Biochemist: The target is UPF0250 protein AMJ58_02220, from unclassified Gammaproteobacteria: MSGHDDLFEFPCEFPIKVMGHDTEAFRSLTLAIVERHAGPLPATRISQRSSSRGRFLSMTYTITAQSRDQLDDIYRELSASGVVLVAL

The starting nanobody, numbered sequentially along its chain: EVQLVESGGGLVQAGGSLRLSCAASGSIIRYNSNRWYRQAPGKQRELVASIMNGIITAYVDSVKGRFTISRDNAENTLYLQMNSLKPEDTAVYYCWDFEDFEGDISYWGQGTQVTVSS

Backbone model:
Amino acid sequence: MSGHDDLFEFPCEFPIKVMGHDTEAFRSLTLAIVERHAGPLPATRISQRSSSRGRFLSMTYTITAQSRDQLDDIYRELSASGVVLVAL
Amino acid sequence: EVQLVESGGGLVQAGGSLRLSCAASGSIIRYNSNRWYRQAPGKQRELVASIMNGIITAYVDSVKGRFTISRDNAENTLYLQMNSLKPEDTAVYYCWDFEDFEGDISYWGQGTQVTVSS
């Protein structure tokens, strides 16, 4: 996921983008995972976009990433959640 | 249009191994996001394993350390290596491909039966 992110200097602003089916579970669980690791996010750090017919939803959570380990943990947990189809 | 065909299922004794294949007619590498699901009789379909960007893997707890998802881009084929099989792994296994976000496109395979005898 973040192999080419090895050159980041921390802390840094990092946009975590996830795609999934447009369900309440996808929205709530992905936010909960990110906030568990990065702390509460204000609405200005959260954006979303629907696919053309609304089957899929893309959420972007912009965090202040503290370390590579923090990012790896977030991506691992998002991937294991069952609601995330793509994590970029 | 992508068609997904699973193979490699069968009957195996507990403790045994199987390697499932999912051959795609077409591209399954647009997002490089693929999954294996399974459905046991009378139960809901559940996620087993996922692979993202062709390399980032995740597993449900019940199969961690026993199952490995992988992909061969040259052969356009998704794999699930299943080791240390248990009777509770008995299910129909399905591969799944997330093809296109903007077009609302994803595909399911037809499934392959895995039966683990005690």
């Amino acid at each position: 996921m973040s192999g080419h992110d090895d050159l980041f200097e921390f802390p840094c602003e990092f946009p975590i983008k996830v795609m999934g089916h447009d369900t309440e579970a996808f929205r709530s669980l992905t936010l909960a995972i990110v906030e568990r690791h990065a702390g509460p996010l204000p609405a200005t750090r959260i954006s979303q976009r629907s696919s053309s017919r609304g089957r899929f939803l893309s959420m972007t959570y912009t965090i202040t990433a503290q370390s590579r380990d923090q990012l790896d943990d977030i991506y691992r947990e998002l991937s294991a959640s069952g609601v995330v189809l793509v994590a970029l | 249009e992508v068609q997904l065909v699973e193979s490699g299922g069968g009957l195996v004794q507990a403790g045994g191994s199987l390697r499932l294949s999912c051959a795609a007619s077409g591209s399954i590498i647009r997002y490089n996001s693929n999954r294996w699901y399974r459905q046991a009789p009378g139960k809901q379909r559940e996620l087993v394993a996922s692979i993202m960007n062709g390399i980032i893997t995740a597993y449900v707890d019940s199969v961690k350390g026993r199952f490995t998802i992988s992909r061969d881009n040259a052969e356009n084929t998704l794999y699930l290596q299943m080791n240390s099989l248990k009777p509770e792994d008995t299910a129909v296994y399905y591969c799944w491909d997330f093809e296109d976000f903007e077009g609302d496109i994803s595909y399911w395979g037809q499934g392959t039966q895995v039966t683990v005898s005690s």

Structural biologist: Every structure and binding outcome here is computed, not measured.

Biochemist: The first candidate is R35G+S50G. Binder Arg35, in CDR1, hydrogen-bonds to the backbone of target Gly82 and Val84 and rests against Leu85; Ser50, in CDR2, grazes target Ser79. Is the predicted effect affinity-enhancing, affinity-reducing or neutral?

Structural biologist: Affinity-reducing, with no reliable pose. Glycine cannot replace arginine's hydrogen bonds, though either mutation could contribute.

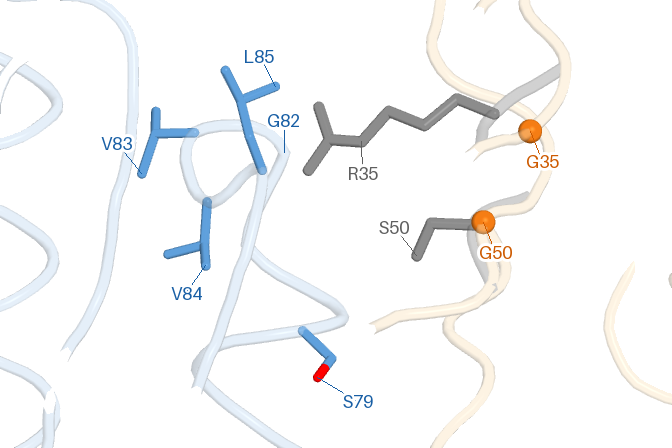
R35G+S50G overlaid on the earlier pose near target Ser79, Gly82, Val84 and Leu85, with old side chains gray, new ones orange and target residues blue. Dashes in these pictures mark polar contacts in a single prediction; only those that persist from model to model count as bonds in the text.

Biochemist: In CDR1, Ser33 hydrogen-bonds to the backbone of target Leu85. How does predicted binding shift with S33T?

Structural biologist: Downward, and the pose becomes uncertain. Threonine keeps the hydroxyl, so its extra methyl may fit awkwardly beside that strand.

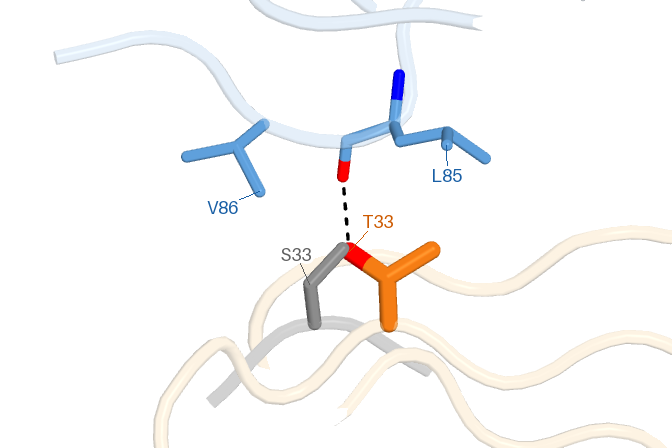
S33T with target Leu85 and Val86.

Biochemist: F98L+S106T changes CDR3. Phe98 nestles against target Met19, Phe56, Leu85 and Val86, while Ser106 hydrogen-bonds to target Arg55. Stronger or weaker in the prediction?

Structural biologist: Weaker, without a dependable pose. Leucine may cover that hydrophobic patch less well, but this pair cannot separate the two effects.

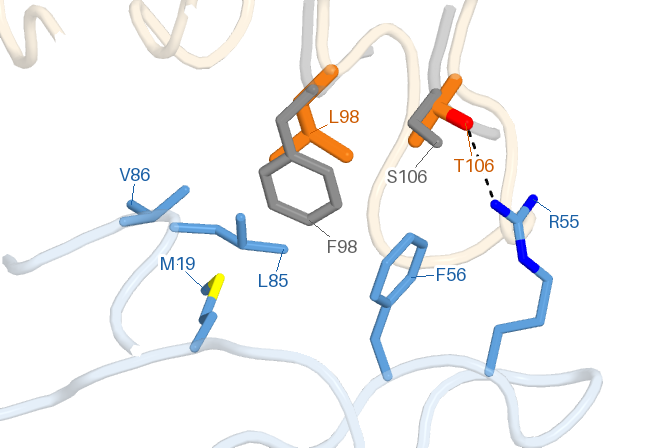
F98L+S106T with target Met19, Arg55, Phe56, Leu85 and Val86.

Biochemist: Next is I56L+F101E+G103L. Binder Ile56, in CDR2, skims target Ser79. In CDR3, Gly103 brushes target Ser52 and Arg53, and Phe101 lies against target Met19, Arg49 through Ser51, and Phe56 through Ser58. Should I expect a better binder?

Structural biologist: No, a worse one, with no convincing pose. Replacing a well-surrounded ring with a charge is the likeliest cause, though all three changed together.

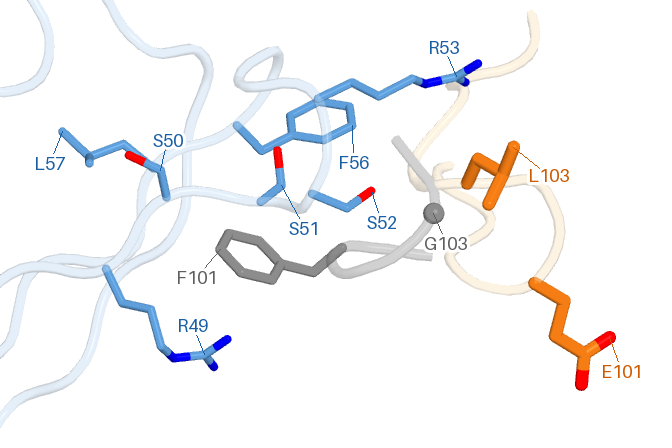
F101E+G103L overlaid on the earlier pose near target Arg49 through Arg53, Phe56 and Leu57.

Biochemist: I56R+D104E revisits Ile56. Asp104, in CDR3, hydrogen-bonds along the target's Ser51 to Arg55 loop and touches Phe56. How does it stack up against the starting design?

Structural biologist: Far ahead in predicted binding, so it becomes the working design. Binder Arg56 lies against target Tyr75. Glu104 gives up the bonds to target Ser52 but gains one to Gly54's backbone and a salt bridge with Arg53. Binder Asn53 also picks up target Ser2, while Met52 leaves target Ala87. Longer reach plausibly helps at both mutated sites, but neither is isolated.

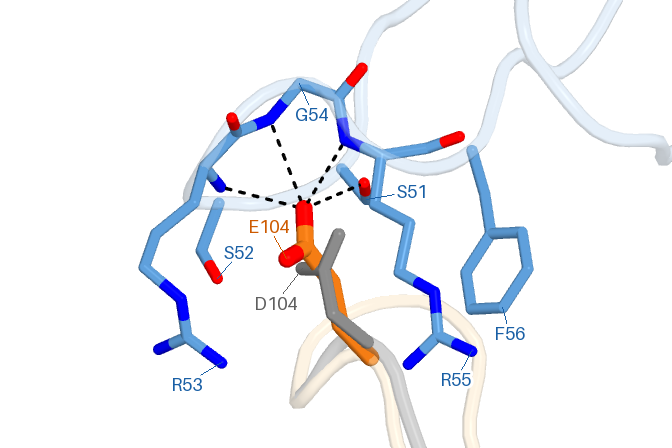
D104E with target Ser51 through Phe56.

Biochemist: Now R35P+N53M+E102F. Besides Arg35's backbone bonds, this involves Asn53 in CDR2, bonded to target Ser2 and Ala87's backbone, and Glu102 in CDR3, which salt-bridges target Arg49 and bonds to Ser52. How would you classify the predicted effect?

Structural biologist: Strongly affinity-reducing, with no trustworthy pose. Three polar side chains go at once, and proline may also distort the binder's backbone.

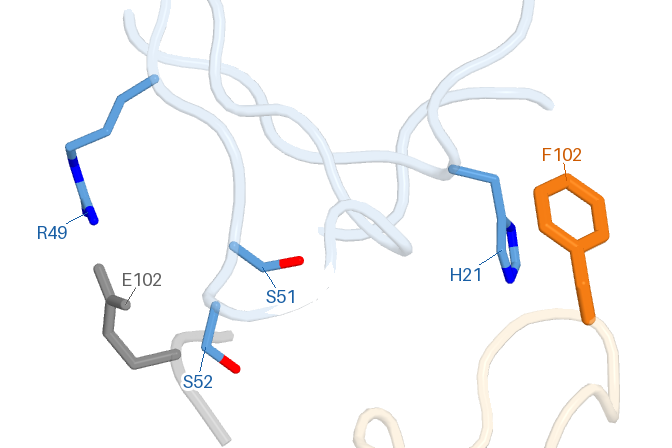
E102F overlaid on the earlier pose near target His21, Arg49, Ser51 and Ser52.

Biochemist: In M52F+G103N+I105L, Met52 of CDR2 starts against target Ser79, Val84, Leu85 and Val86. In CDR3, Gly103 grazes target Ser52 and Arg53, and Ile105 grazes Phe56. Which way does modelled binding move?

Structural biologist: Upward, making this the working design. Phe52 keeps target Ser79, Val84 and Leu85, Asn103 only brushes Ser52, and Leu105 makes no lasting contact. Binder Asn53 loses its contacts. A rigid ring may suit that largely hydrophobic surface, but the contacts don't really explain the gain.

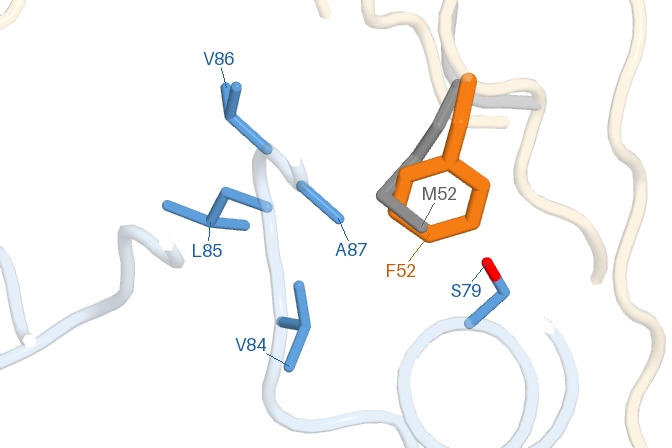
M52F with target Ser79 and Val84 through Ala87.

Biochemist: Consider F52W+F98M+E104M. Phe52 covers target Ser79, Val84 and Leu85, Phe98 now touches target Phe56 and Val86, and Glu104 bonds along the Ser51 to Arg55 loop. Is predicted binding stronger or weaker?

Structural biologist: Much weaker, and no pose is well supported. Methionine cannot reproduce glutamate's hydrogen bonds, and reshaping both aromatic sites may add to the cost.

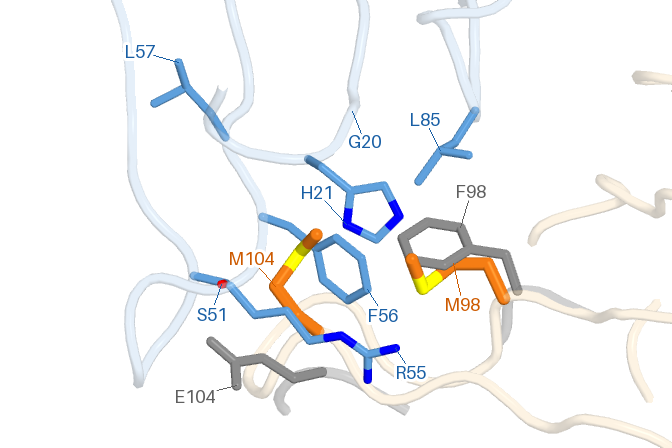
E104M+F98M overlaid on the earlier pose near target Ser51, Arg55, Phe56 and Leu85.

Biochemist: Y31G+F101D alters Tyr31 in CDR1, which leans on target Met19 and Val86, and Phe101, set among target Met19, Arg49, Phe56 and their neighbours. Would ordering it give me a better binder?

Structural biologist: No, the prediction is a far worse one, with no settled pose. Losing two rings probably strips away much of the packing around target Met19.

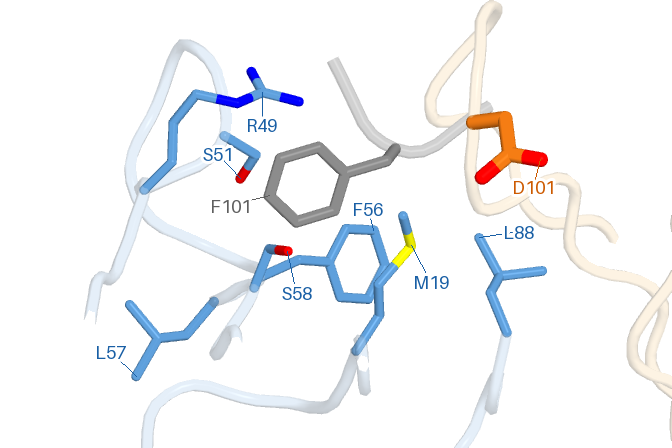
F101D overlaid on the earlier pose near target Met19, Arg49, Phe56 and Leu57.

Biochemist: Y31R changes only that tyrosine on target Met19 and Val86. Where does it stand against the working design?

Structural biologist: Behind it in predicted binding. Arg31 finds no consistent partner, although binder Phe52 gains target Val86 and Ala58 gains Ser79. That nonpolar patch seems to prefer a ring to a flexible charge.

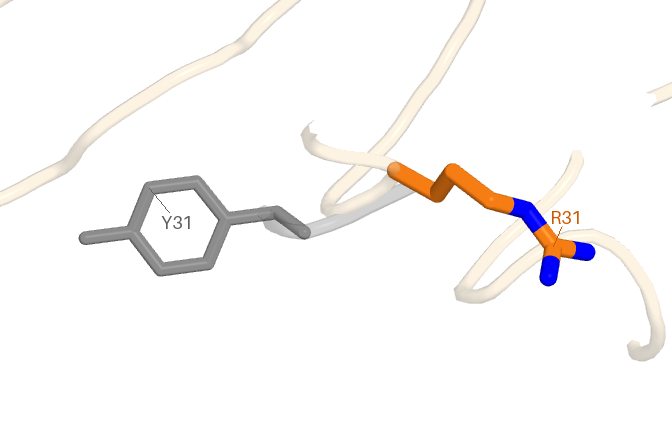
Y31R with the old binder overlaid on the new pose, and no target residue close enough to draw.

Biochemist: Take F98R+E102Q+E104L. Phe98 sits on target Phe56 and Val86, Glu102 pairs with target Arg49, and Glu104 holds the neighbouring loop. Enhancing, reducing or neutral for predicted affinity?

Structural biologist: Sharply reducing, with the pose unresolved. Removing two acids and adding a base probably suits this arginine-rich surface poorly, and Arg98 would face hydrophobic residues.

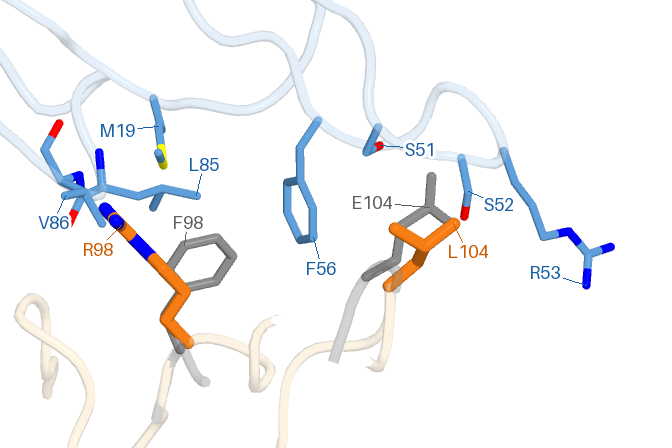
E104L+F98R overlaid on the earlier pose near target Met19, Ser51, Arg53, Phe56 and Val86.

Biochemist: R35I replaces the arginine that touches target Leu85 and bonds to the Gly82 and Val84 backbone. Does computed binding shift?

Structural biologist: It shifts far downward. Ile35 still touches Leu85, but both hydrogen bonds vanish. Binder Phe52 trades target Val84 for Val86, Arg56 leaves Ser79, and Ser106 releases Arg55. Arginine's polar tip apparently anchors the interface in a way that packing alone cannot.

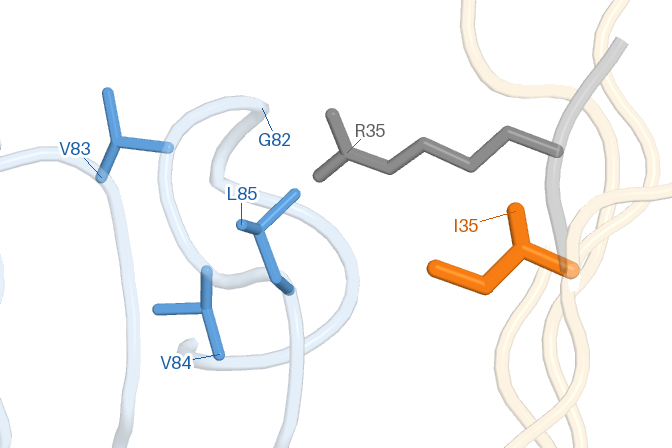
R35I with target Gly82 through Leu85.

Biochemist: F98W enlarges the ring on target Phe56 and Val86. Which word fits the prediction, stronger or weaker?

Structural biologist: Weaker, by a wide margin, with no credible pose. The bulkier indole may not fit there without disturbing its neighbours.

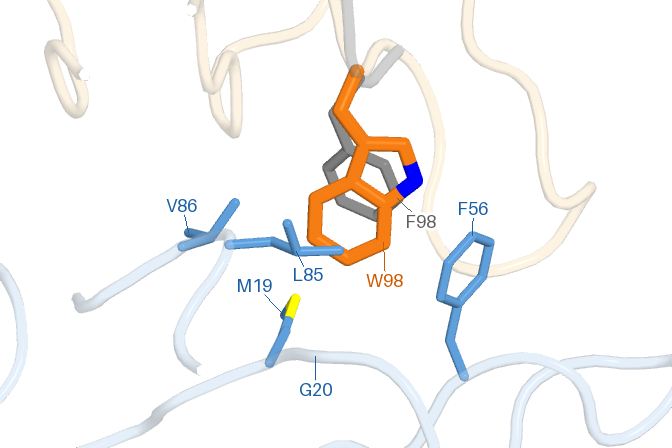
F98W with target Met19, Gly20, Phe56, Leu85 and Val86.

Biochemist: F98L puts a smaller side chain at that same Phe56 and Val86 contact. Is a better binder expected?

Structural biologist: No, a much worse one. Leu98 keeps target Phe56 but loses Val86, and binder Phe101 loses target Ser50. Small gains by binder Phe52, Asn53 and Ala58 don't compensate. The site seems to need phenylalanine's particular size and flat shape.

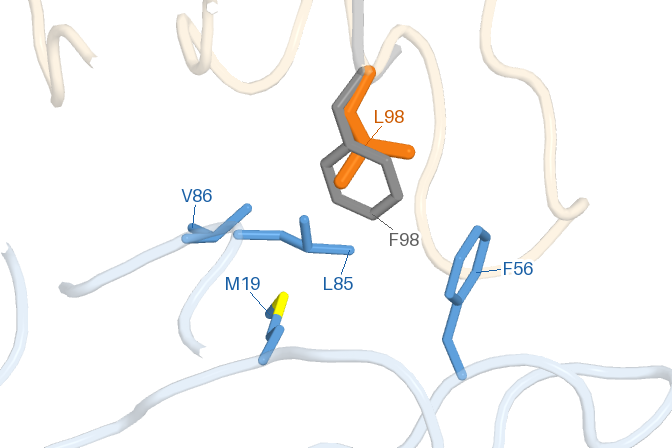
F98L with target Met19, Phe56, Leu85 and Val86.

Biochemist: S106D changes the CDR3 serine that hydrogen-bonds to target Arg55. How does it compare with the working design?

Structural biologist: It is predicted to come out ahead and takes over as the working design. Asp106 forms a salt bridge with Arg55. Since this is the only mutation, that charge pairing is the likely reason.

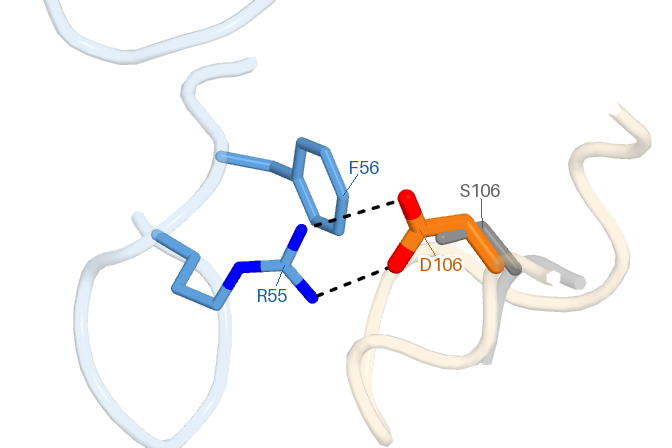
S106D with target Arg55 and Phe56.

Biochemist: In S33T+F98W+E99Q, Ser33 starts out bonded to target Leu85's backbone and Phe98 on target Phe56 and Val86; Glu99, in CDR3, has no regular contact. What class does the prediction give it?

Structural biologist: Heavily affinity-reducing. Thr33 keeps the bond and adds packing on Leu85, Trp98 adds target Met19 and Leu85, and Gln99 stays unengaged. However, binder Phe52 loses target Val84 and Arg56 loses Tyr75. The added bulk may displace other parts of the binder.

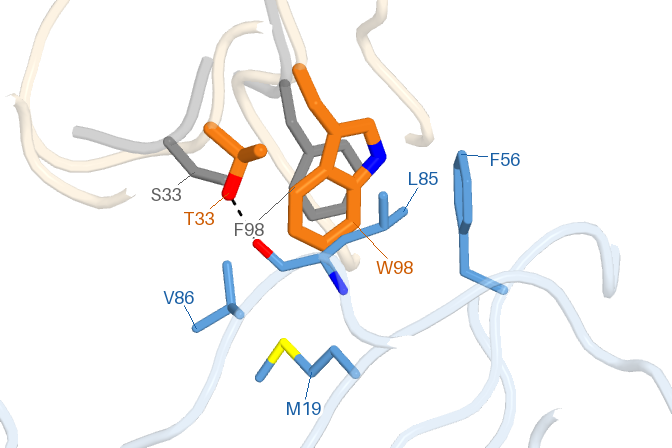
F98W+S33T with target Met19, Phe56, Leu85 and Val86.

Biochemist: S33T+F98W changes the same contacts with target Leu85, Phe56 and Val86, but leaves Glu99 alone. How does modelled binding shift from the working design?

Structural biologist: Steeply downward, so the drop doesn't require E99Q. Thr33 and Trp98 make the same contacts as in the triple mutant, while binder Tyr31 loses target Met19 and Val86, and Phe52 loses Val84. Touching more residues locally need not mean a better fit.

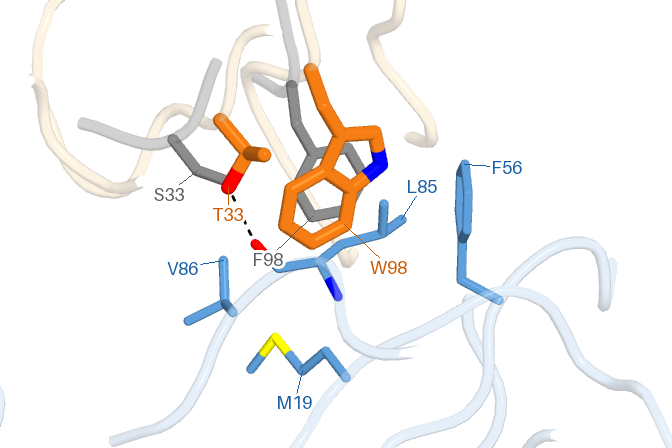
F98W+S33T with target Met19, Phe56, Leu85 and Val86.

Biochemist: Then there is E102Y+N103S+E104R. Glu102 salt-bridges target Arg49, Asn103 skims target Ser52 and Arg53, and Glu104 salt-bridges Arg53 while bonding along that loop. Stronger or weaker, as predicted?

Structural biologist: Far weaker, with no reliable pose. Both acids are gone, and Arg104 would probably be repelled by target Arg53 and Arg55, though the individual effects are unknown.

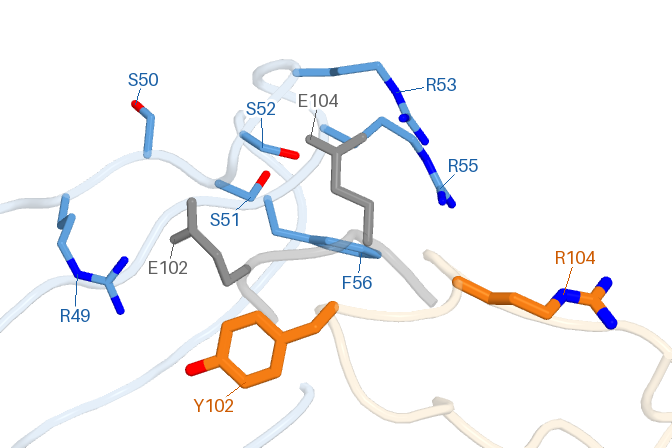
E104R+E102Y overlaid on the earlier pose near target Arg49, Ser52, Arg53 and Arg55.

Biochemist: Which design is best overall?

Structural biologist: The one carrying M52F+I56R+G103N+D104E+I105L+S106D. It has a confidently modelled interface and is predicted to bind far better than the start: EVQLVESGGGLVQAGGSLRLSCAASGSIIRYNSNRWYRQAPGKQRELVASIFNGIRTAYVDSVKGRFTISRDNAENTLYLQMNSLKPEDTAVYYCWDFEDFENELDYWGQGTQVTVSS

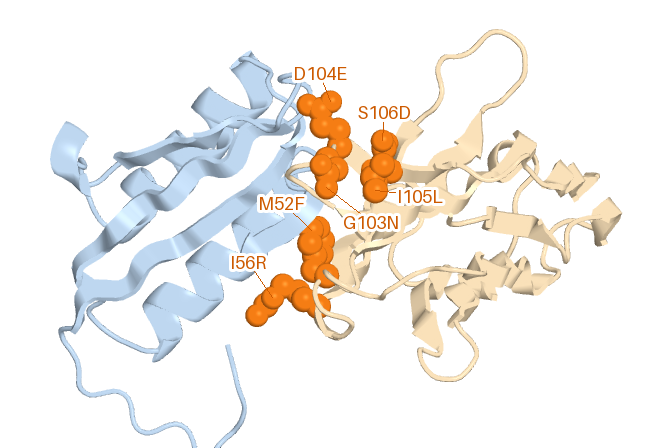
The whole final complex, with the target pale blue, the binder pale orange and side chains that differ from the start as orange spheres.

Biochemist: So what does this target want from a binder?

Structural biologist: The predictions favor aromatic rings over the hydrophobic surface around target Met19, Phe56, Leu85 and Val86. Binder Tyr31, Phe52, Trp96, Phe98 and Phe101 supply them. Position 98 is especially particular, with both leucine and tryptophan faring much worse than phenylalanine.

They also favor hydrogen bonds to the target's backbone from Gly82 to Leu85, made by a small serine at binder position 33 and a long arginine at 35.

Facing the target's arginines, they favor acids: Glu102 for Arg49, Glu104 for Arg53 and Asp106 for Arg55. Of these, only Asp106 is supported by a single mutation. Likewise, Phe52 and Arg56 arrive alongside other changes, and Arg56, though resting on target Tyr75 and Ser79, sits near the like charge of Arg76.

The predictions argue against putting charges in place of the rings, adding bulk at 33 or 98, removing Arg35's polar tip, and neutralizing or reversing the acids that face the target's arginines.